The target was a DUF3168 domain-containing protein from Hyphomicrobiales.

Target sequence: MTASPAWALQAALFAHLAAHADLMALLGGVHLHDDVPEEAAFPYVTLGDTETRDWSTQTRRGHEHRVTLHVWSRHKGRREVQAIIAALDDALDGAAPSLDGHVLVNLRTVFWHALRDTDGETYHGIVRLRAVTEPAA

Starting minibinder sequence: MVMRMVMKIKDQNLLERVISVLDEFAGDENITLGVRQIDEGIWEVQVEGDTEEEAKRSAENLLEALRRNGISPEELILGASVGPKNQ

Here is the predicted structure of the unmutated complex.
């Protein structure tokens, strides 16, 4: 069954991040989720919504994707959430993981932000990615 | 290369406006921006570029985007520098 470009991208990102040793070490294991777990162990990363739109040229069909990743940390201070954001950027910027039925033309980090949540104990990181995909030849 | 701009932003509403402008600008221009708190009311904005000149140019364009949104970066910036990304 051929996956949609958005689904193929999400699956590829998940697999790519799960295989990244430095990131997994920072998380203390494969703490990656596509759903927010009710009692997730900190720190963890969630793959948030992907916004996909047509990005075709006159000669090529394609899609642009805006992917949001969320980082959650309860380490004392900002160091852990910042390290995880940096590791996500290292793992993802310019990466070319294989997509089922599609080609990843471009993947880059476009925005990141870290803040302390209103509970005063949780640090929240946001990493936004831009990806361009095309159907496989 | 990264252009780092340190900004004094103590008002929460202003901070949210600045972050919103930066997020939209990064997406629209397909450049990489980062924002982190380095002290109470003190924020570091990072603008990446392949070269020093590109990072500076992108930073200048970012400051203009702030101005178009009614935010005077001259009143916020405490200092700026450019250098290698150095994680």
């Amino acid at each position: 069954m051929t996956a949609s470009p958005a689904w193929a991208l999400q699956a590829a990102l998940f697999a790519h991040l799960a295989a990244h040793a430095d990131l997994m070490a920072l998380l203390g294991g494969v703490h990656l989720h596509d759903d927010v777990p009710e009692e997730a162990a900190f720190p963890y990363v969630t793959l948030g919504d992907t916004e996909t739109r047509d990005w075709s040229t006159q000669t090529r069909r394609g899609h642009e994707h805006r992917v949001t990743l969320h980082v959650w940390s309860r380490h004392k201070g900002r160091r852990e959430v910042q390290a995880i954001i940096a590791a996500l950027d290292d793992a993802l910027d310019g990466a070319a993981p294989s997509l089922d039925g599609h080609v990843l033309v471009n993947l880059r980090t476009v925005f990141w932000h870290a803040l302390r949540d209103t509970d005063g104990e949780t640090y929240h990181g946001i990493v936004r990615l831009r990806a361009v995909t095309e159907p496989a030849a | 290369m990264v252009m780092r701009m340190v900004m004094k932003i103590k008002d929460q509403n202003l901070l949210e406006r600045v972050i919103s402008v930066l997020d939209e600008f990064a997406g629209d221009e397909n450049i990489t921006l980062g924002v982190r708190q380095i002290d109470e009311g003190i924020w570091e904005v990072q603008v990446e570029g392949d070269t020093e000149e590109e990072a500076k140019r992108s930073a200048e364009n970012l400051l203009e985007a702030l101005r178009r949104n009614g935010i005077s970066p001259e009143e916020l910036i405490l200092g700026a520098s450019v250098g290698p990304k150095n994680q």

All structures and binding effects described here were predicted by computation, and none was measured.

## Mutant G27F

Predicted binding of the target improved greatly after G27F. Gly27, in the binder's first helix, had only grazed target Arg66, whereas phenylalanine lay against Glu64, His65, Arg66, Val110 and Arg130. Although several of these target residues are charged, their side chains offer hydrocarbon stretches, and the ring probably covered a surface that glycine had left open. This mutant became the parent sequence.

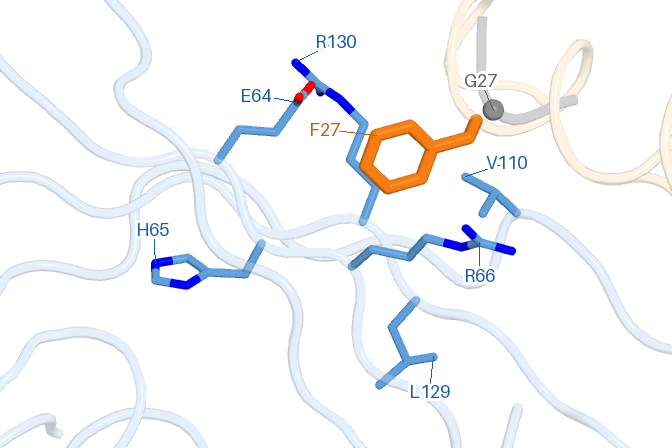
G27F beside target Glu64, His65, Arg66, Val110 and Arg130, with the old residue in gray, the new side chain in orange and target residues in blue. Dashes in these pictures mark polar contacts in a single prediction; the text counts only contacts that most of the models share.

## Mutant I19Y/R36I/Q46N

The next mutant, I19Y/R36I/Q46N, was predicted to bind far more weakly than the parent sequence. In the first helix, Tyr19 gained a hydrogen bond to target His113 but lost isoleucine's contact with Phe111. In the second strand, Ile36 kept target Trp112 and lost Gln82, while the shorter Asn46 in the third strand scarcely reached Trp112. A poorer fit around the target's aromatic residues may have outweighed a new salt bridge from binder Glu24 to target Arg66. No single mutation could be blamed, and none was kept.

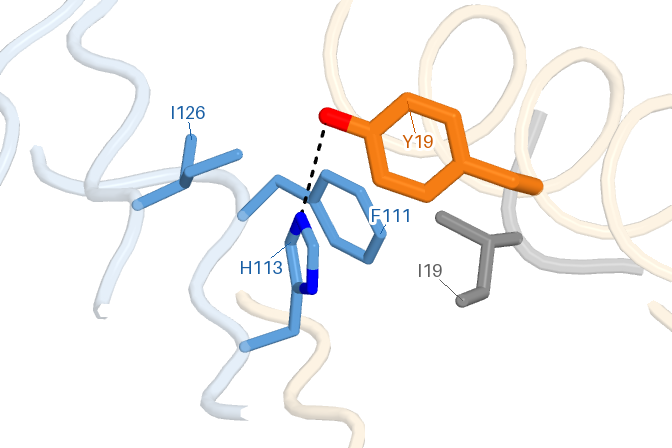
I19Y with target Phe111, His113 and Ile126.

## Mutant L22A/L33I/R36A

Within the binder, L22A/L33I/R36A increased the modelled affinity. Ile33, in the second strand, preserved the backbone hydrogen bonds to target Val110 and Trp112 and added packing against Phe111. Ala36 still touched target Trp112 but not Gln82, helix position 22 remained marginal, and binder Val35 lost contact with target His113. Isoleucine's β-branched side chain suits a strand and may have helped, although its contribution was not isolated. All three mutations were carried forward.

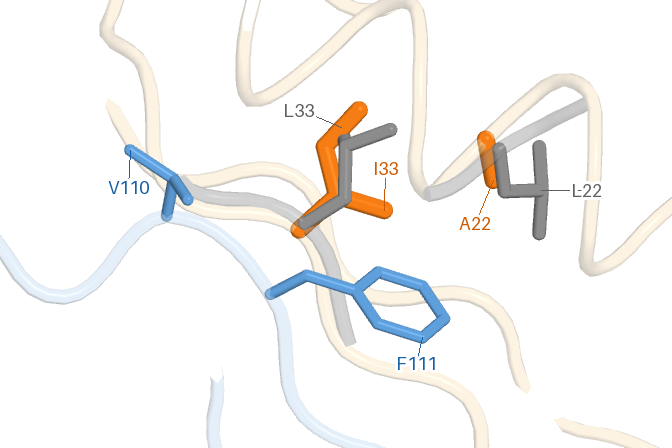
L33I and L22A with target Val110 and Phe111.

## Mutant W43Y/S58R

Computed binding improved after W43Y/S58R. In the third strand, Trp43 had only brushed target His113 and Ala114, whereas the smaller tyrosine rested against Leu115. Nearby, binder Gln37 gave up packing against target Arg78, gaining contact with Leu115 and hydrogen bonds to the backbones of Ala114 and Arg116. Position 58, in the second helix, made no lasting contact in either form. Longer strand pairing plausibly explained the gain, and both mutations entered the parent sequence.

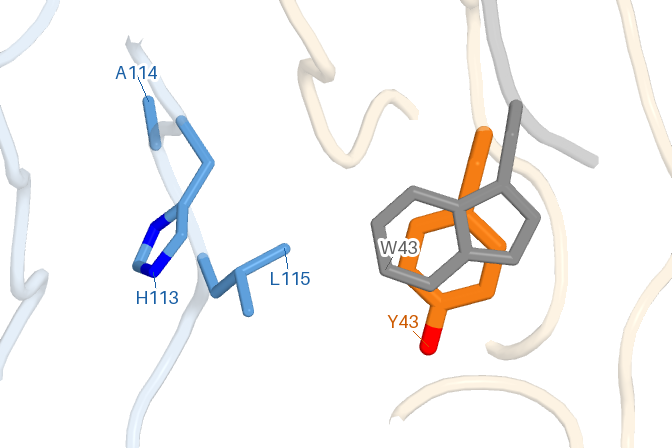
W43Y with target His113, Ala114 and Leu115.

## Mutant D23N/F27R

Next came D23N/F27R, which sharply worsened predicted binding. In the first helix, neutral Asn23 still touched target Phe111 but lacked aspartate's salt bridges to Arg66 and Arg128. Arg27 lost the ring's contacts with target Glu64, Val110 and Arg130 and placed a positive charge beside Arg66. Both changes appeared ill suited to this arginine-rich patch, and the parent sequence was retained.

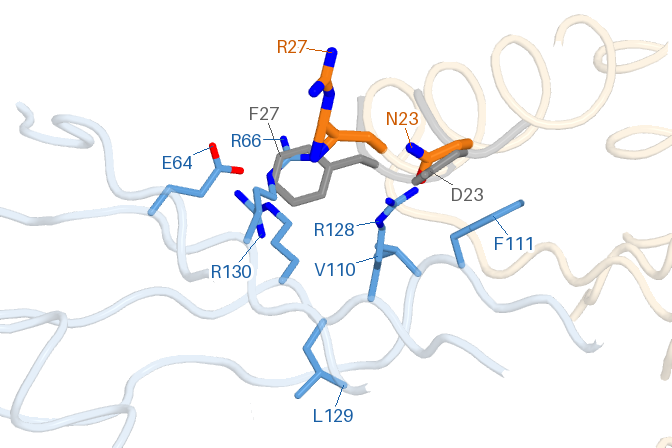
F27R and D23N with target Glu64, Arg66, Val110, Phe111, Arg128 and Arg130.

## Mutant E44D

The E44D change did not appreciably alter the binder's expected affinity. Neither glutamate nor aspartate at this third-strand position engaged the target steadily, so shortening the side chain while keeping its charge presumably mattered little. The mutation was not adopted.

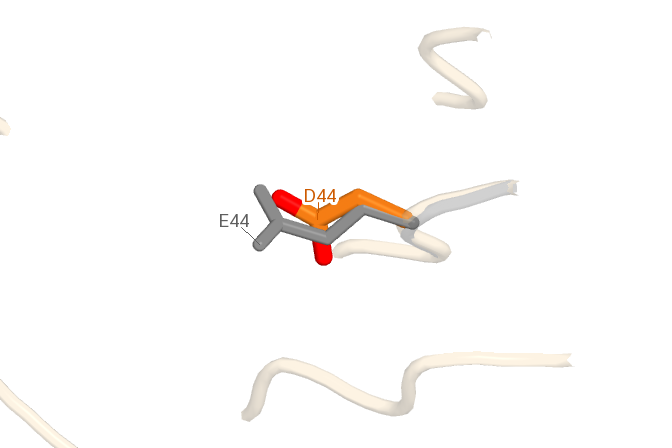
E44D, with no target residue close enough to be drawn.

## Mutant A22K/D23K/I33A

Predicted binding deteriorated severely after A22K/D23K/I33A. The mutant could not be placed reliably on the target, so only the former contacts could inform an explanation. Binder Asp23 had paired with target Arg66 and Arg128, which a lysine would be expected to repel. Binder Ile33 had packed against target Phe111, a ring that Ala22 also skirted. Charge reversal and lost hydrophobic bulk were therefore plausible causes. The mutations were discarded.

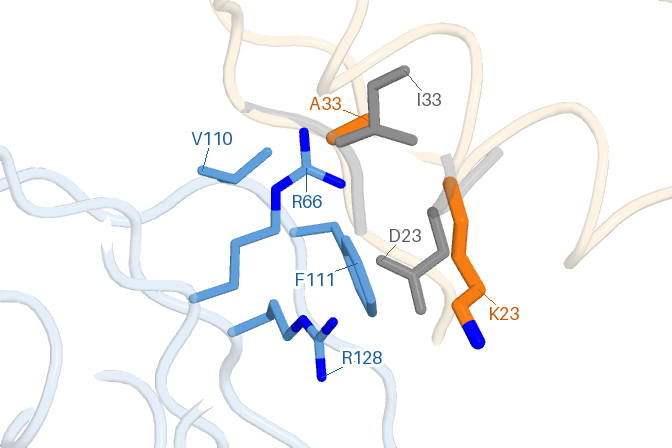
I33A and D23K with target Arg66, Val110, Phe111 and Arg128.

## Mutant I19L/A36S

The pair I19L/A36S left modelled binding about where it was. Binder Ile19 had packed against target Phe111, His113 and Leu115, all of which leucine touched only lightly. On the second strand, Ser36 stayed against target Trp112 and added a hydrogen bond to Gln82. The changes may have offset each other, or each may have been minor. The parent sequence stood.

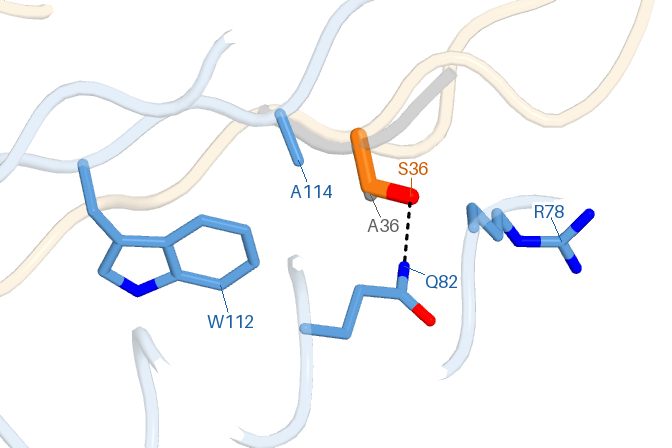
A36S with target Arg78, Gln82, Trp112 and Ala114.

## Mutant I19Q

In the binder's first helix, I19Q decreased the predicted affinity. Glutamine kept contact with target Phe111 but not with His113 or Leu115. Binder Ile33 also lost its packing against target Phe111, and the salt bridge to target Arg66 passed from binder Asp23 to Glu24. Since leucine's looser contacts had been tolerated, the cost probably came from placing a polar amide on a largely nonpolar patch. Ile19 was retained.

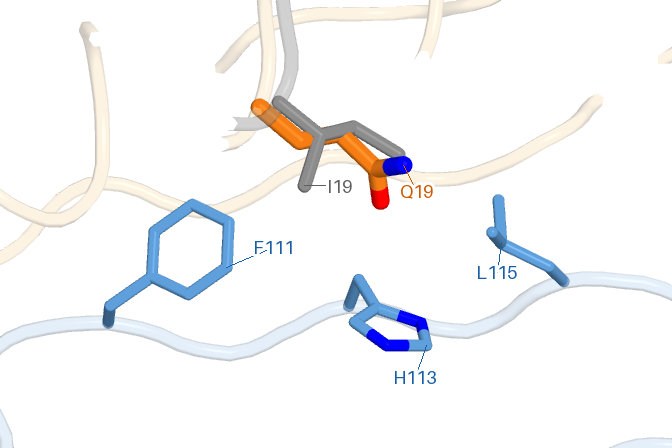
I19Q with target Phe111, His113 and Leu115.

## Mutant I19T/F27L/I31R

Computed binding deteriorated after I19T/F27L/I31R. The smaller, more polar Thr19 hardly reached target Phe111, and Leu27 held target Arg66 and Arg130 but lost Glu64 and Val110. In the loop after the first helix, Arg31 replaced a peripheral isoleucine and brought a like charge near target Arg108. Binder Asn30 lost its backbone hydrogen bond to that arginine, and Asp23 its salt bridge to target Arg66. Any of the three mutations could have contributed, and none was carried forward.

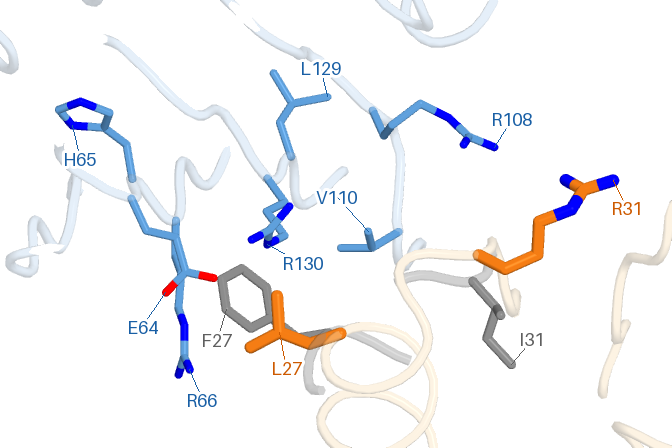
F27L and I31R with target Glu64, Arg66, Arg108, Val110 and Arg130.

## Mutant V35I

The following mutation, V35I, had little effect on predicted binding. Like valine, isoleucine at this second-strand position lay against target Phe111 and formed backbone hydrogen bonds with Trp112 and Ala114. Both residues are β-branched, and the extra carbon apparently added nothing useful. The parent sequence kept Val35.

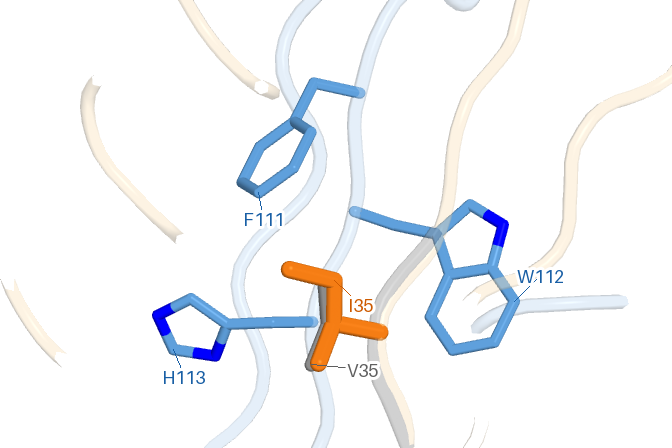
V35I with target Phe111, Trp112 and His113.

## Mutant I19L/A65E/S72K

Together, I19L/A65E/S72K left the binder's modelled affinity essentially unaltered. Leu19 packed only against target His113, while binder Ala22 settled against target Phe111 and binder Phe27 reached target His65. Positions 65, in the second helix, and 72, in a loop, had no persistent target contact before or after. Leucine again seemed an acceptable substitute at position 19, but the parent sequence was unchanged.

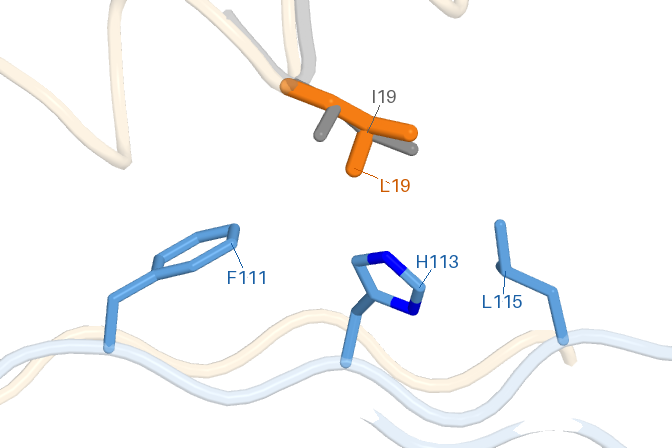
I19L with target Phe111, His113 and Leu115.

## Mutant F27A/Q37S

Binding was predicted to weaken after F27A/Q37S. Alanine at position 27 reduced the ring's broad packing to a glancing contact with target Arg66, and binder Asp23 lost its salt bridge to that residue. Ser37 maintained the hydrogen bonds to the backbones of target Ala114 and Arg116 but no longer packed against Leu115. Given the effect of G27F alone, removal of the ring was the likelier cause, although Q37S may also have affected the outcome. Neither mutation was kept.

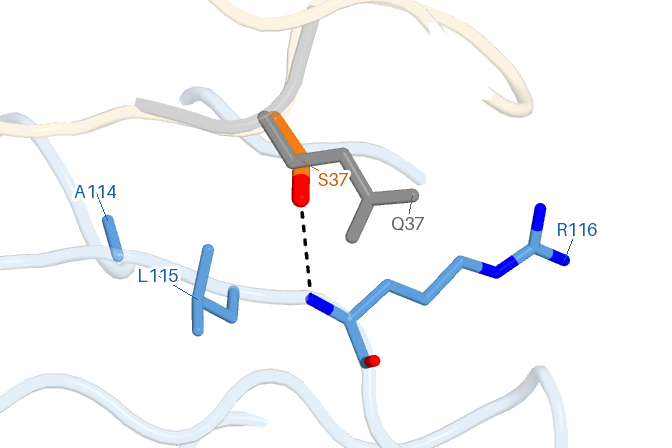
Q37S with target Ala114, Leu115 and Arg116.

## Mutant I31F/Q46L

The combination I31F/Q46L made little difference to expected binding. In the binder's loop, Phe31 only skimmed target Arg108, Thr109 and Val110, as isoleucine had done. In the third strand, Leu46 took over glutamine's contact with target Trp112. The new hydrophobic side chains found no additional partners, which probably explained the result, and they were not adopted.

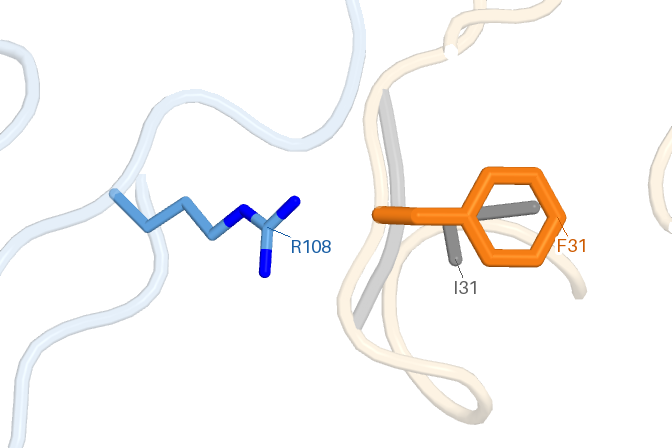
I31F with target Arg108.

## Mutant Q37M

In the binder's second strand, Q37M did not noticeably change the computed affinity. Methionine preserved the backbone pairing with target Ala114 and the contact with Leu115, and it packed against Arg116 instead of hydrogen bonding to that residue's backbone. Added packing may have balanced the lost polar interaction. Gln37 remained in the parent sequence.

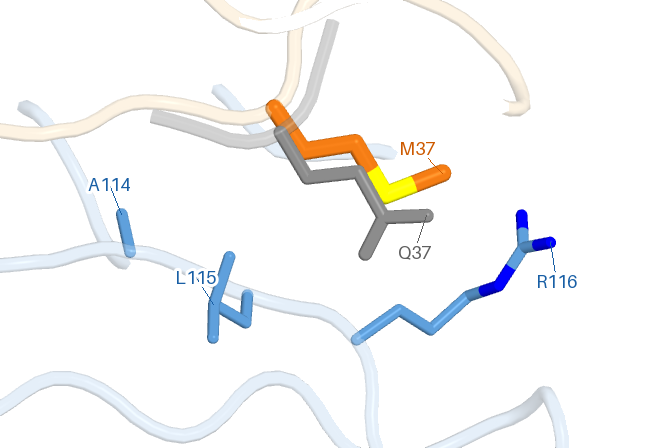
Q37M with target Ala114, Leu115 and Arg116.

## Mutant V18I/A65E

Predicted binding remained comparable after V18I/A65E. Position 18 in the first helix and position 65 in the second made no sustained contact with the target in either sequence. The added bulk and charge thus seemed to fall outside the interface, and neither mutation was retained.

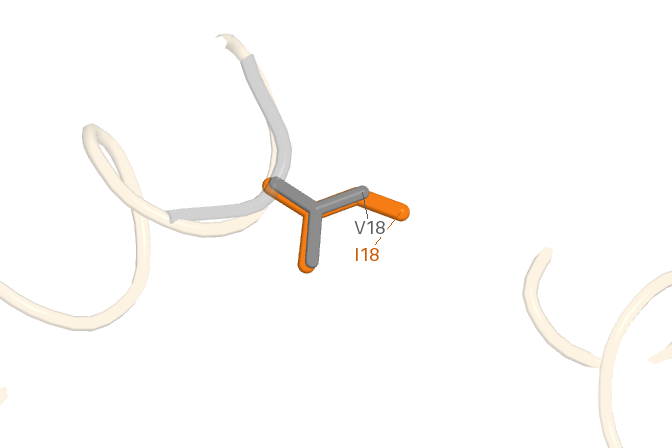
V18I, with no target residue near enough to be shown.

## Mutant S20R

The S20R mutation left modelled binding much as it was. Although position 20 adjoined Ile19 in the binder's first helix, neither serine nor arginine there held a stable contact with the target. Successive helical residues point in different directions, which probably explained why this neighbour tolerated so large a change. The mutation was not adopted.

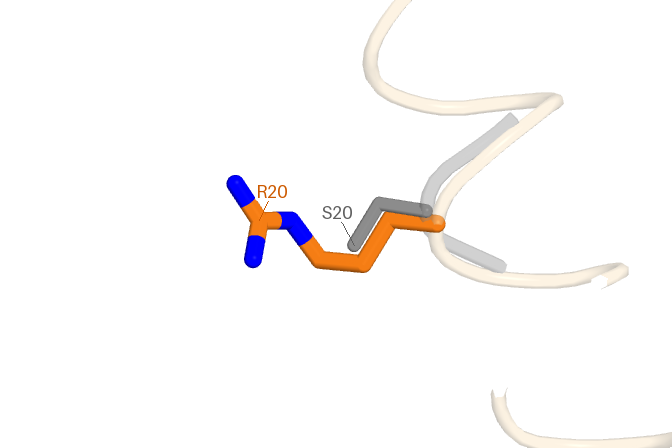
S20R, with no target residue close enough to appear.

## The resulting design

The best design overall combined L22A/G27F/L33I/R36A/W43Y/S58R. It was predicted to bind far better than the starting sequence, and its interface was modelled with confidence.

Final sequence: MVMRMVMKIKDQNLLERVISVADEFAFDENITIGVAQIDEGIYEVQVEGDTEEEAKRRAENLLEALRRNGISPEELILGASVGPKNQ

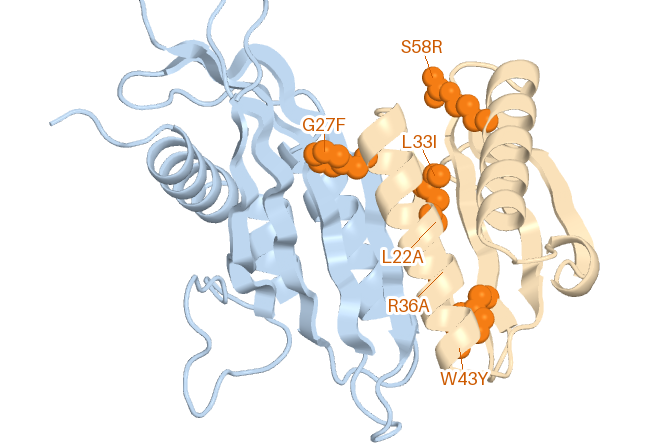
The whole final complex, with the target in pale blue, the binder in pale orange and side chains that differ from the start as orange spheres.

The predictions favored a binder whose second strand paired with the target from Thr109 to Arg116, through binder Thr32, Ile33, Val35 and Gln37. Along this strand, β-branched hydrophobic residues at positions 33 and 35 suited target Phe111, a small residue sufficed at 36 beside target Trp112, and glutamine or methionine served at 37. From the third strand, Tyr43 met target Leu115, and glutamine or leucine at 46 met Trp112. Binder Asn30, Ile38 and Lys85 also contacted target Arg108, Arg78 and Asp89, respectively, but were never varied.

On the binder's first helix, the predictions favored isoleucine or leucine at position 19, an acidic residue at 23 facing target Arg66 and Arg128, and, most clearly, phenylalanine at 27 against target Glu64, Arg66, Val110 and Arg130. They disfavored polar residues at 19, smaller residues at 27, loss of the charge at 23, and positive charges near the target's arginines, although most of this evidence came from mutants carrying several changes.